Engineer: The target is acylphosphatase: MEKAWAHLFIKGRVQGVFFRAFTRNVAVKLGLNGWVKNLYDGSVEAVFEGDKELIGQAIEHCRMGPPGAYVDDIEVTWEGYSGRERGFEVRY

The starting nanobody, numbered sequentially along its chain, is: EVQLVESGGGLVQAGGSLGLSCSASGLNFDIYIMGWYRQAPGKQREFVARIFVLDQTKYADTVKGRFTISRDNAKNTVYLQMNSLKPEDTAVYYCSSKLGFRREYWGQGTLVTVSS

Predicted complex (target, then binder):
């Protein structure tokens, strides 16, 4: 089982639609660590750390988004697992 | 070993309803994306419905409003309720399961025949 760390920039109509809460709920369900926050440019930034296959599923959930969201693009950068993330938090 | 077993297929008249079930074993069901596909004779297999791990759903346009996918994690079972059936819904219906982007498992299928 391969573990990883992934850094996402999620672009589209993704703020003001409960995207961060949605992302936390997905991560908790899948046992992933990391965080999610809104950026001033209207995008959402997220990090997932844990099982690489489950991170893949989390990214797929983000592409669909919660009701009311419209995701144009997700930029993903993969790195090796370091264990630096603890739990999953919504940052402001 | 992952096994997916569909049931509930049969003959139904147009306008009728039918419920399909898919029992899963050999996997941690709670974290799998589950889905239904169908294949009519001489045609490509086509997407019908998908349910994600937080119960969000996606449907093919041809079935939206008529079909409902649901899951029962306690029973390791995914369901497809099919209402307002049409002859063009006649197909073998396949259950699918997916954990990540690339690993997808399939059942053997259950035949649904809708007569006019």
């Amino acid at each position: 089982m391969e573990k990883a760390w992934a850094h996402l920039f999620i672009k589209g109509r993704v703020q003001g639609v409960f995207f961060r809460a949605f992302t936390r709920n997905v991560a908790v369900k899948l046992g992933l660590n990391g965080w999610v926050k809104n950026l001033y440019d209207g995008s959402v930034e997220a990090v997932f750390e844990g099982d690489k296959e489950l991170i893949g599923q989390a990214i797929e959930h983000c592409r669909m988004g919660p009701p009311g969201a419209y995701v144009d693009d997700i930029e993903v950068t993969w790195e090796g697992y370091s264990g630096r993330e603890r739990g999953f938090e919504v940052r402001y | 070993e992952v096994q997916l077993v569909e049931s509930g297929g049969g003959l139904v008249q147009a306008g009728g309803s039918l419920g399909l079930s898919c029992s899963a074993s050999g996997l941690n069901f709670d974290i799998y994306i589950m889905g239904w596909y169908r294949q009519a004779p001489g045609k490509q297999r086509e997407f019908v419905a998908r349910i994600f791990v937080l119960d969000q759903t996606k449907y093919a346009d041809t079935v939206k409003g008529r079909f409902t996918i649901s899951r029962d994690n306690a029973k390791n079972t995914v369901y497809l309720q099919m209402n307002s059936l049409k002859p063009e819904d006649t197909a073998v219906y396949y259950c699918s399961s997916k954990l990540g982007f690339r690993r997808e498992y399939w059942g053997q299928g259950t035949l649904v025949t809708v007569s006019s």

Analyst: Every structure and outcome here reflects a model's prediction of the interface, and none is a laboratory measurement.

Engineer: The first round is I31L+F101S. In the binder's CDR1, I31 rests against target L30 and hydrogen-bonds through its backbone to target Q57. F101, in CDR3, lies on target G56. What happens?

Analyst: Predicted affinity falls, and the model cannot place the binder reliably. Leucine moves a branch point and serine removes a ring, so either could disturb the fit. The starting design remains the parent.

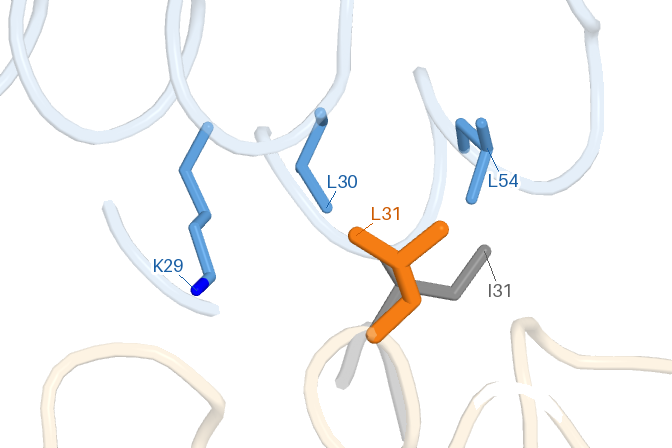
I31L near target K29, L30 and L54, with the old side chain in gray, the new one in orange and target residues in blue. These views use one predicted model apiece and draw its polar contacts as dashes; a bond that most other predictions lack is treated as absent in the text.

Engineer: What about Q56F+F101N? The binder's Q56, in CDR2, leans on target M64, and F101 again starts on target G56.

Analyst: Computed binding goes down, with no dependable pose. One site loses a polar amide and the other gains one, and their effects can't be separated.

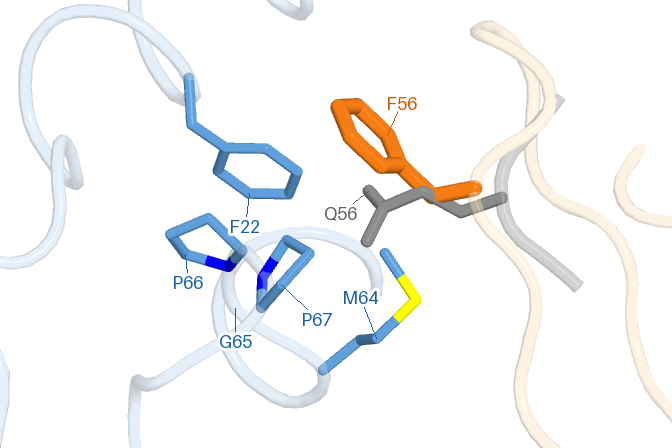
Q56F beside target F22, M64, G65, P66 and P67.

Engineer: And I33Q+Q56W? The binder's I33, in CDR1, touches target Q57, while its Q56 touches M64.

Analyst: The pair is expected to reduce affinity, and the pose is uncertain. Glutamine may pack less well than isoleucine, or tryptophan may be too bulky.

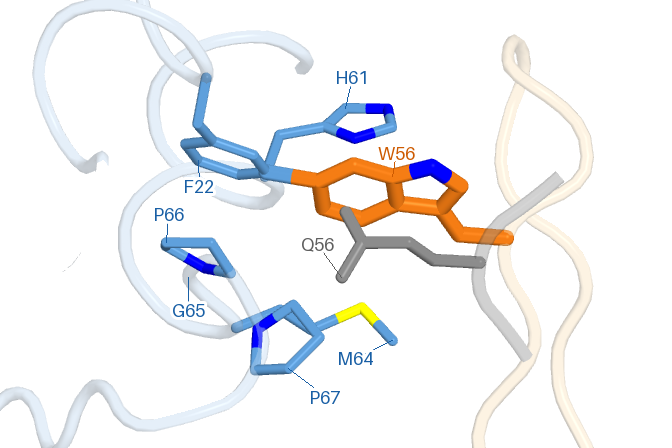
Q56W with target F22, H61, M64 and G65 through P67.

Engineer: Next is G100I+F101V in CDR3. G100 only grazes target E53, and F101 covers target G56.

Analyst: Predicted affinity holds about level, so the parent stays. I100 meets target G56 and E60, and V101 meets K52 and E53. The backbone hydrogen bond to target Q57 now comes from binder I33 instead of I31 and L99. Binder V53 gains target L30, while L99 leaves target L54. These gains and losses may cancel.

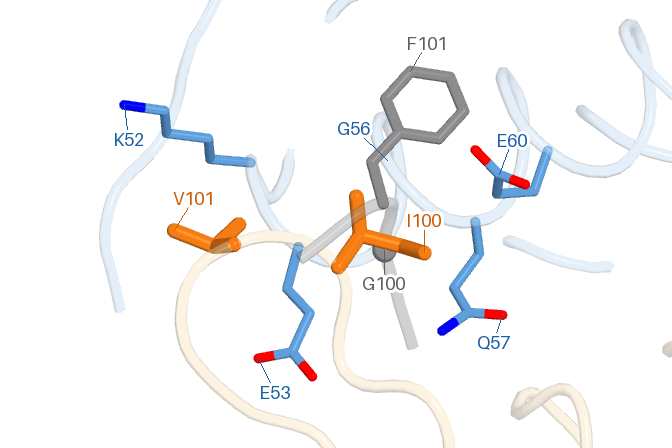
G100I+F101V near target K52, E53, G56, Q57 and E60, with the old binder laid onto the new pose.

Engineer: How does L99I fare? That CDR3 leucine sits against target L54, with its backbone bonded to target Q57.

Analyst: The variant is less likely to bind, by the model, and has no settled pose. Isoleucine branches closer to the backbone, which may suit this spot less well despite its similar hydrophobicity.

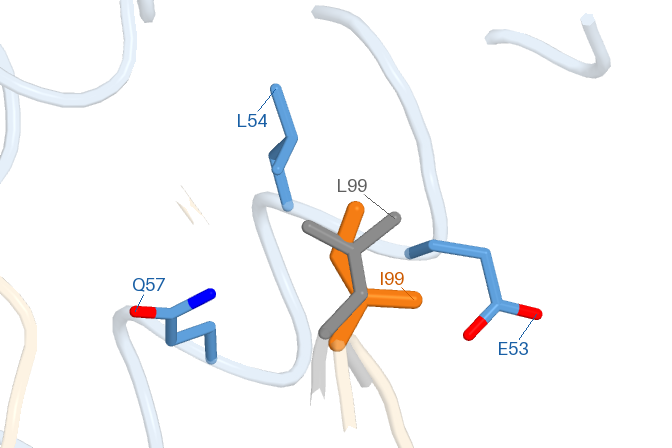
L99I next to target E53, L54 and Q57.

Engineer: Then V53T, in CDR2, where the valine contacts target K29?

Analyst: Predicted affinity falls, and no trustworthy pose emerges. Threonine keeps the shape but swaps a methyl for a hydroxyl, which may be costly to bury without a hydrogen-bond partner.

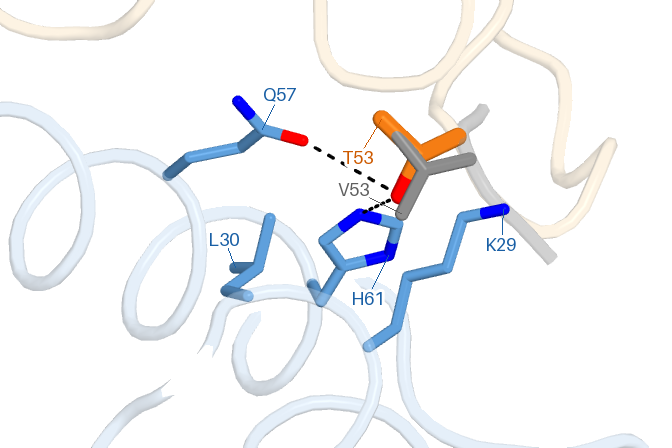
V53T among target K29, L30, Q57 and H61.

Engineer: What does F101V do alone, starting from the ring on target G56?

Analyst: Computed binding goes up, and this becomes the parent. V101 merely brushes target E53, so new contacts don't explain the gain. Perhaps shedding the ring lets the loop settle more easily.

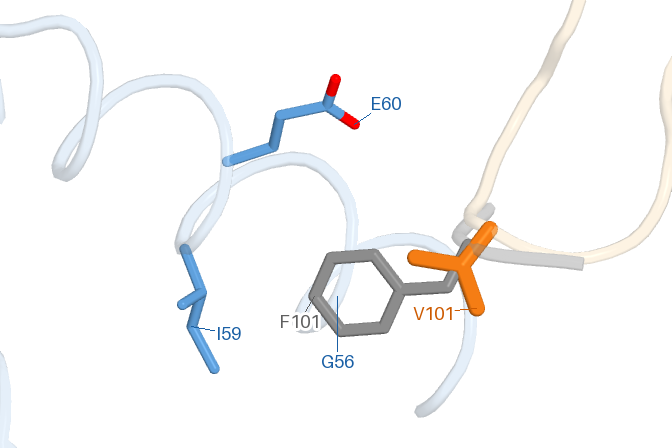
F101V near target G56, I59 and E60.

Engineer: Now V53A+R103P. In this parent, binder V53 touches target K29 and H61, and R103, in CDR3, hardly reaches target E53.

Analyst: Predicted affinity rises, and both edits carry forward. A53 stays on target K29 and adds a backbone hydrogen bond to Q57, while P103 makes no lasting contact. Binder L54 gains target H61, binder Q56 hydrogen-bonds to that histidine, and the V101 backbone bonds to target E53. Binder K98 loses its salt bridge to target E60. Alanine may let CDR2 sit closer and proline may stiffen CDR3, but neither can take the credit alone.

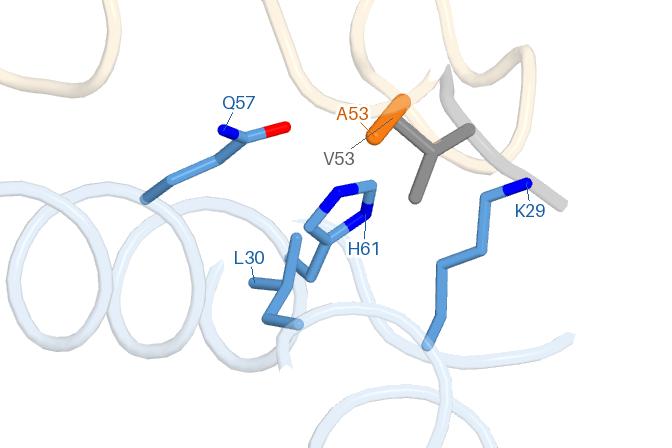
V53A with target K29, L30, Q57 and H61.

Engineer: What about I33V, where the isoleucine rests on target Q57?

Analyst: Computed binding goes down sharply, and the model no longer finds a convincing pose. That is a large effect for removing a single carbon, and the contacts don't account for it.

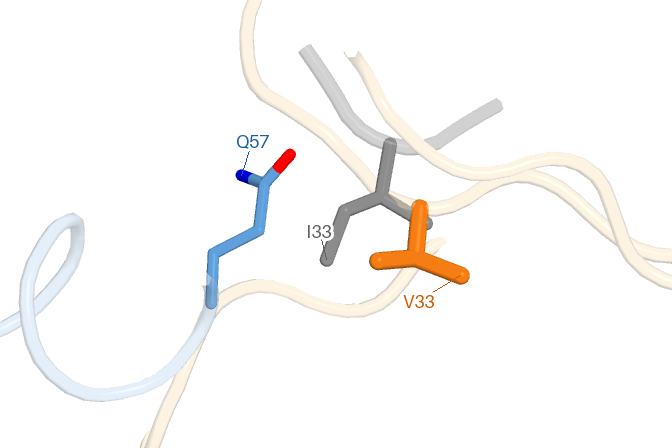
I33V beside target Q57.

Engineer: And I33V+K98G? I33 starts on target Q57 as before, and K98, in CDR3, has no stable contact with the target.

Analyst: Together they are expected to enhance affinity, giving a new parent. V33 keeps the Q57 contact, and G98 has no steady partner. Binder L54 lets go of target N25, and V101 loses its backbone bond to target E53. Since I33V alone fares so poorly, K98G makes the difference in this setting, perhaps by letting CDR3 adjust around the valine. Its effect without I33V is unknown.

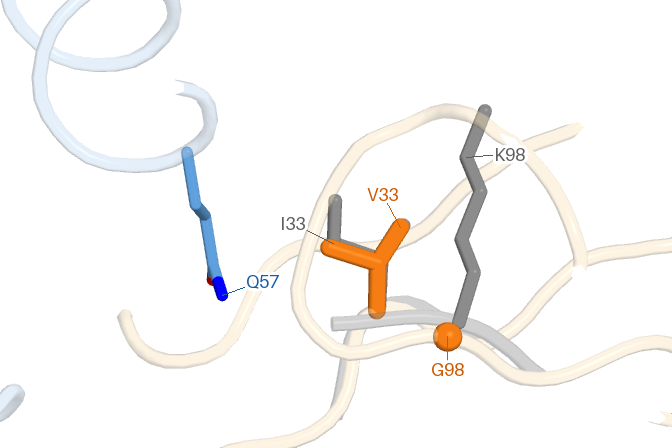
I33V+K98G, shown with target Q57.

Engineer: Next, T57I. This CDR2 threonine just skims target M64.

Analyst: Predicted affinity is essentially unchanged, and the parent is kept. I57 finds no consistent contact, so its hydrophobic surface probably goes unused. Binder K58 slips off target M64 and binder R102 loses its salt bridge to target E53, which suggests neither contact is essential.

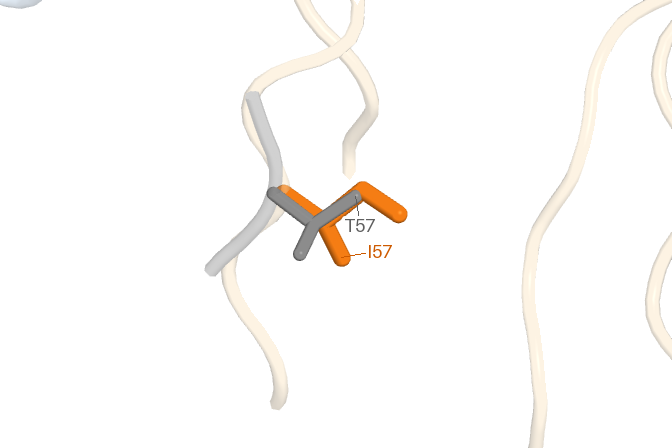
T57I, with no target residue close enough to draw.

Engineer: How about V101A? In the current parent, that valine lies against target E60.

Analyst: By the model, this one is less likely to bind. A101 no longer holds on to the target, and binder K58 loses M64. Valine may be a useful middle size here, less bulky than phenylalanine but with more reach than alanine.

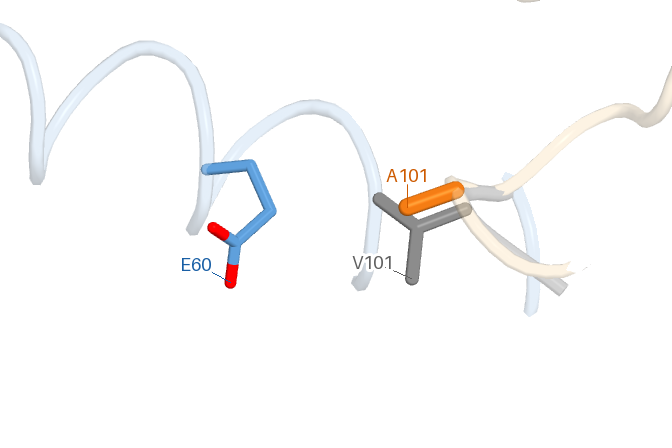
V101A near target E60.

Engineer: Then A53N+Q56F. Binder A53 touches target K29 and bonds through its backbone to Q57. Binder Q56 nestles against target F22, H61 and M64, hydrogen-bonding to H61 and the backbone of G65.

Analyst: Predicted affinity falls steeply, leaving no reliable pose. Phenylalanine can't reproduce the amide's hydrogen bonds, and asparagine may crowd the alanine's site. Either or both could be responsible.

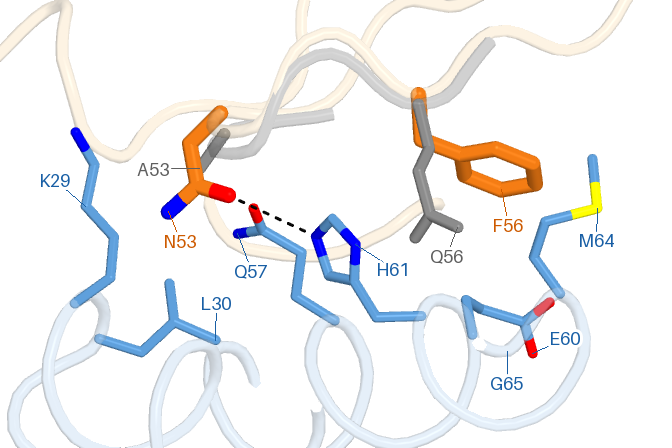
A53N+Q56F with target K29, L30, Q57, E60, H61, M64 and G65.

Engineer: What of I31T+F52Q? Binder I31 now rests on target L54, its backbone bonded to Q57. F52, in CDR2, spreads across target Q57, E60, H61 and M64.

Analyst: The pair is expected to reduce affinity greatly, and the binder's placement becomes uncertain. Both edits make a hydrophobic contact residue polar, so lost packing is a plausible cause, though their shares are unknown.

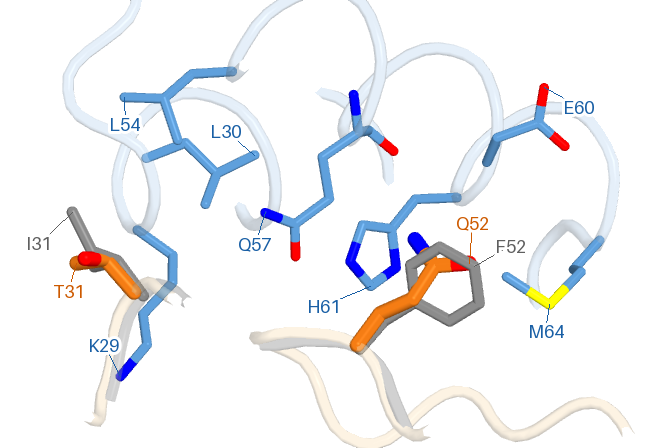
I31T+F52Q near target K29, L30, L54, Q57, E60, H61 and M64, with the variant laid onto the earlier design's pose.

Engineer: And Q56G+L99I? Binder Q56 has that same packing and its bonds to target H61 and G65. L99 touches target L54 and bonds through its backbone to Q57.

Analyst: Computed binding goes down by a wide margin. Binder G56 scarcely reaches target H61 and M64, and the hydrogen bonds are gone. I99 keeps the leucine's contacts and adds target E53. Binder K58 loses M64, and binder E104 is no longer close to the like-charged E53. The missing glutamine looks the likelier cause, but L99I alone also lowers predicted affinity in an earlier parent.

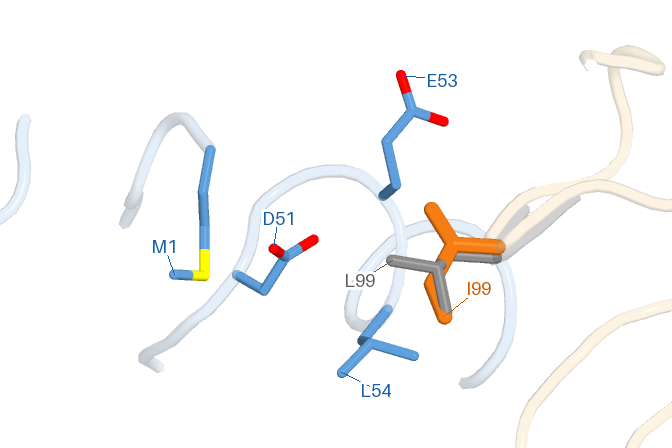
L99I beside target M1, D51, E53 and L54.

Engineer: What happens with D30E? This CDR1 aspartate forms a salt bridge with target K29.

Analyst: Predicted affinity stays about the same, so the parent stands. E30 keeps the salt bridge, probably because the flexible lysine accommodates either length of acid.

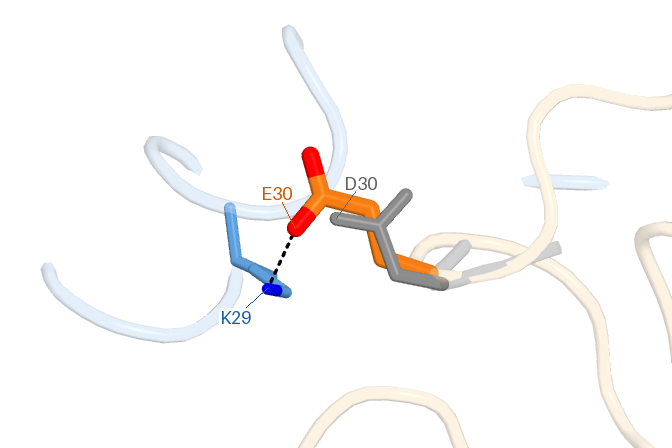
D30E with target K29.

Engineer: Which design comes out best overall?

Analyst: The one carrying I33V+V53A+K98G+F101V+R103P. Its predicted affinity is far above the starting design's, and its modelled interface is confident. Its sequence is: EVQLVESGGGLVQAGGSLGLSCSASGLNFDIYVMGWYRQAPGKQREFVARIFALDQTKYADTVKGRFTISRDNAKNTVYLQMNSLKPEDTAVYYCSSGLGVRPEYWGQGTLVTVSS

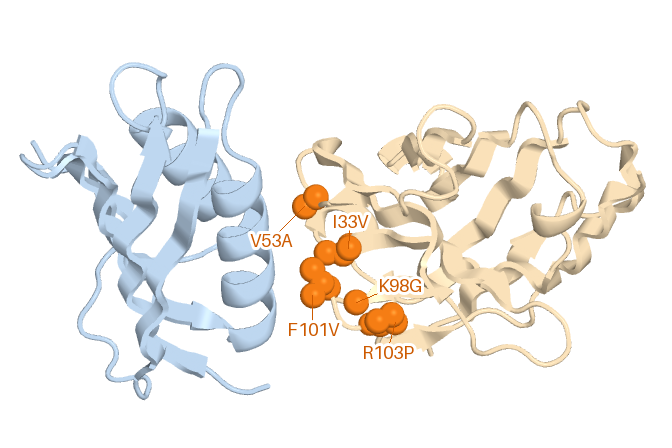
The whole final complex, with the target in pale blue, the binder in pale orange and side chains that differ from the start as orange spheres.

Engineer: So what does this target want from a binder?

Analyst: The predictions favor close packing on its helical face, with target Q57 accepting or donating hydrogen bonds to the binder's backbone at I31, A53 and L99. They favor hydrophobic I31 and L99 against target L54, aromatic F52 across target Q57, E60, H61 and M64, and binder L54 against target V26, K29 and H61. Glutamine at binder position 56 supplies both packing and hydrogen bonds near target H61 and G65, and either acid at binder position 30 pairs with target K29.

Modest side chains suit other binder sites: valine at 101, alanine at 53 alongside P103, and valine at 33 when paired with G98. The predictions argue against I33V alone, L99I, threonine at 53 and alanine at 101. They also disfavor polar replacements at 31 and 52, and aromatics or glycine at 56, although that evidence comes only from paired edits.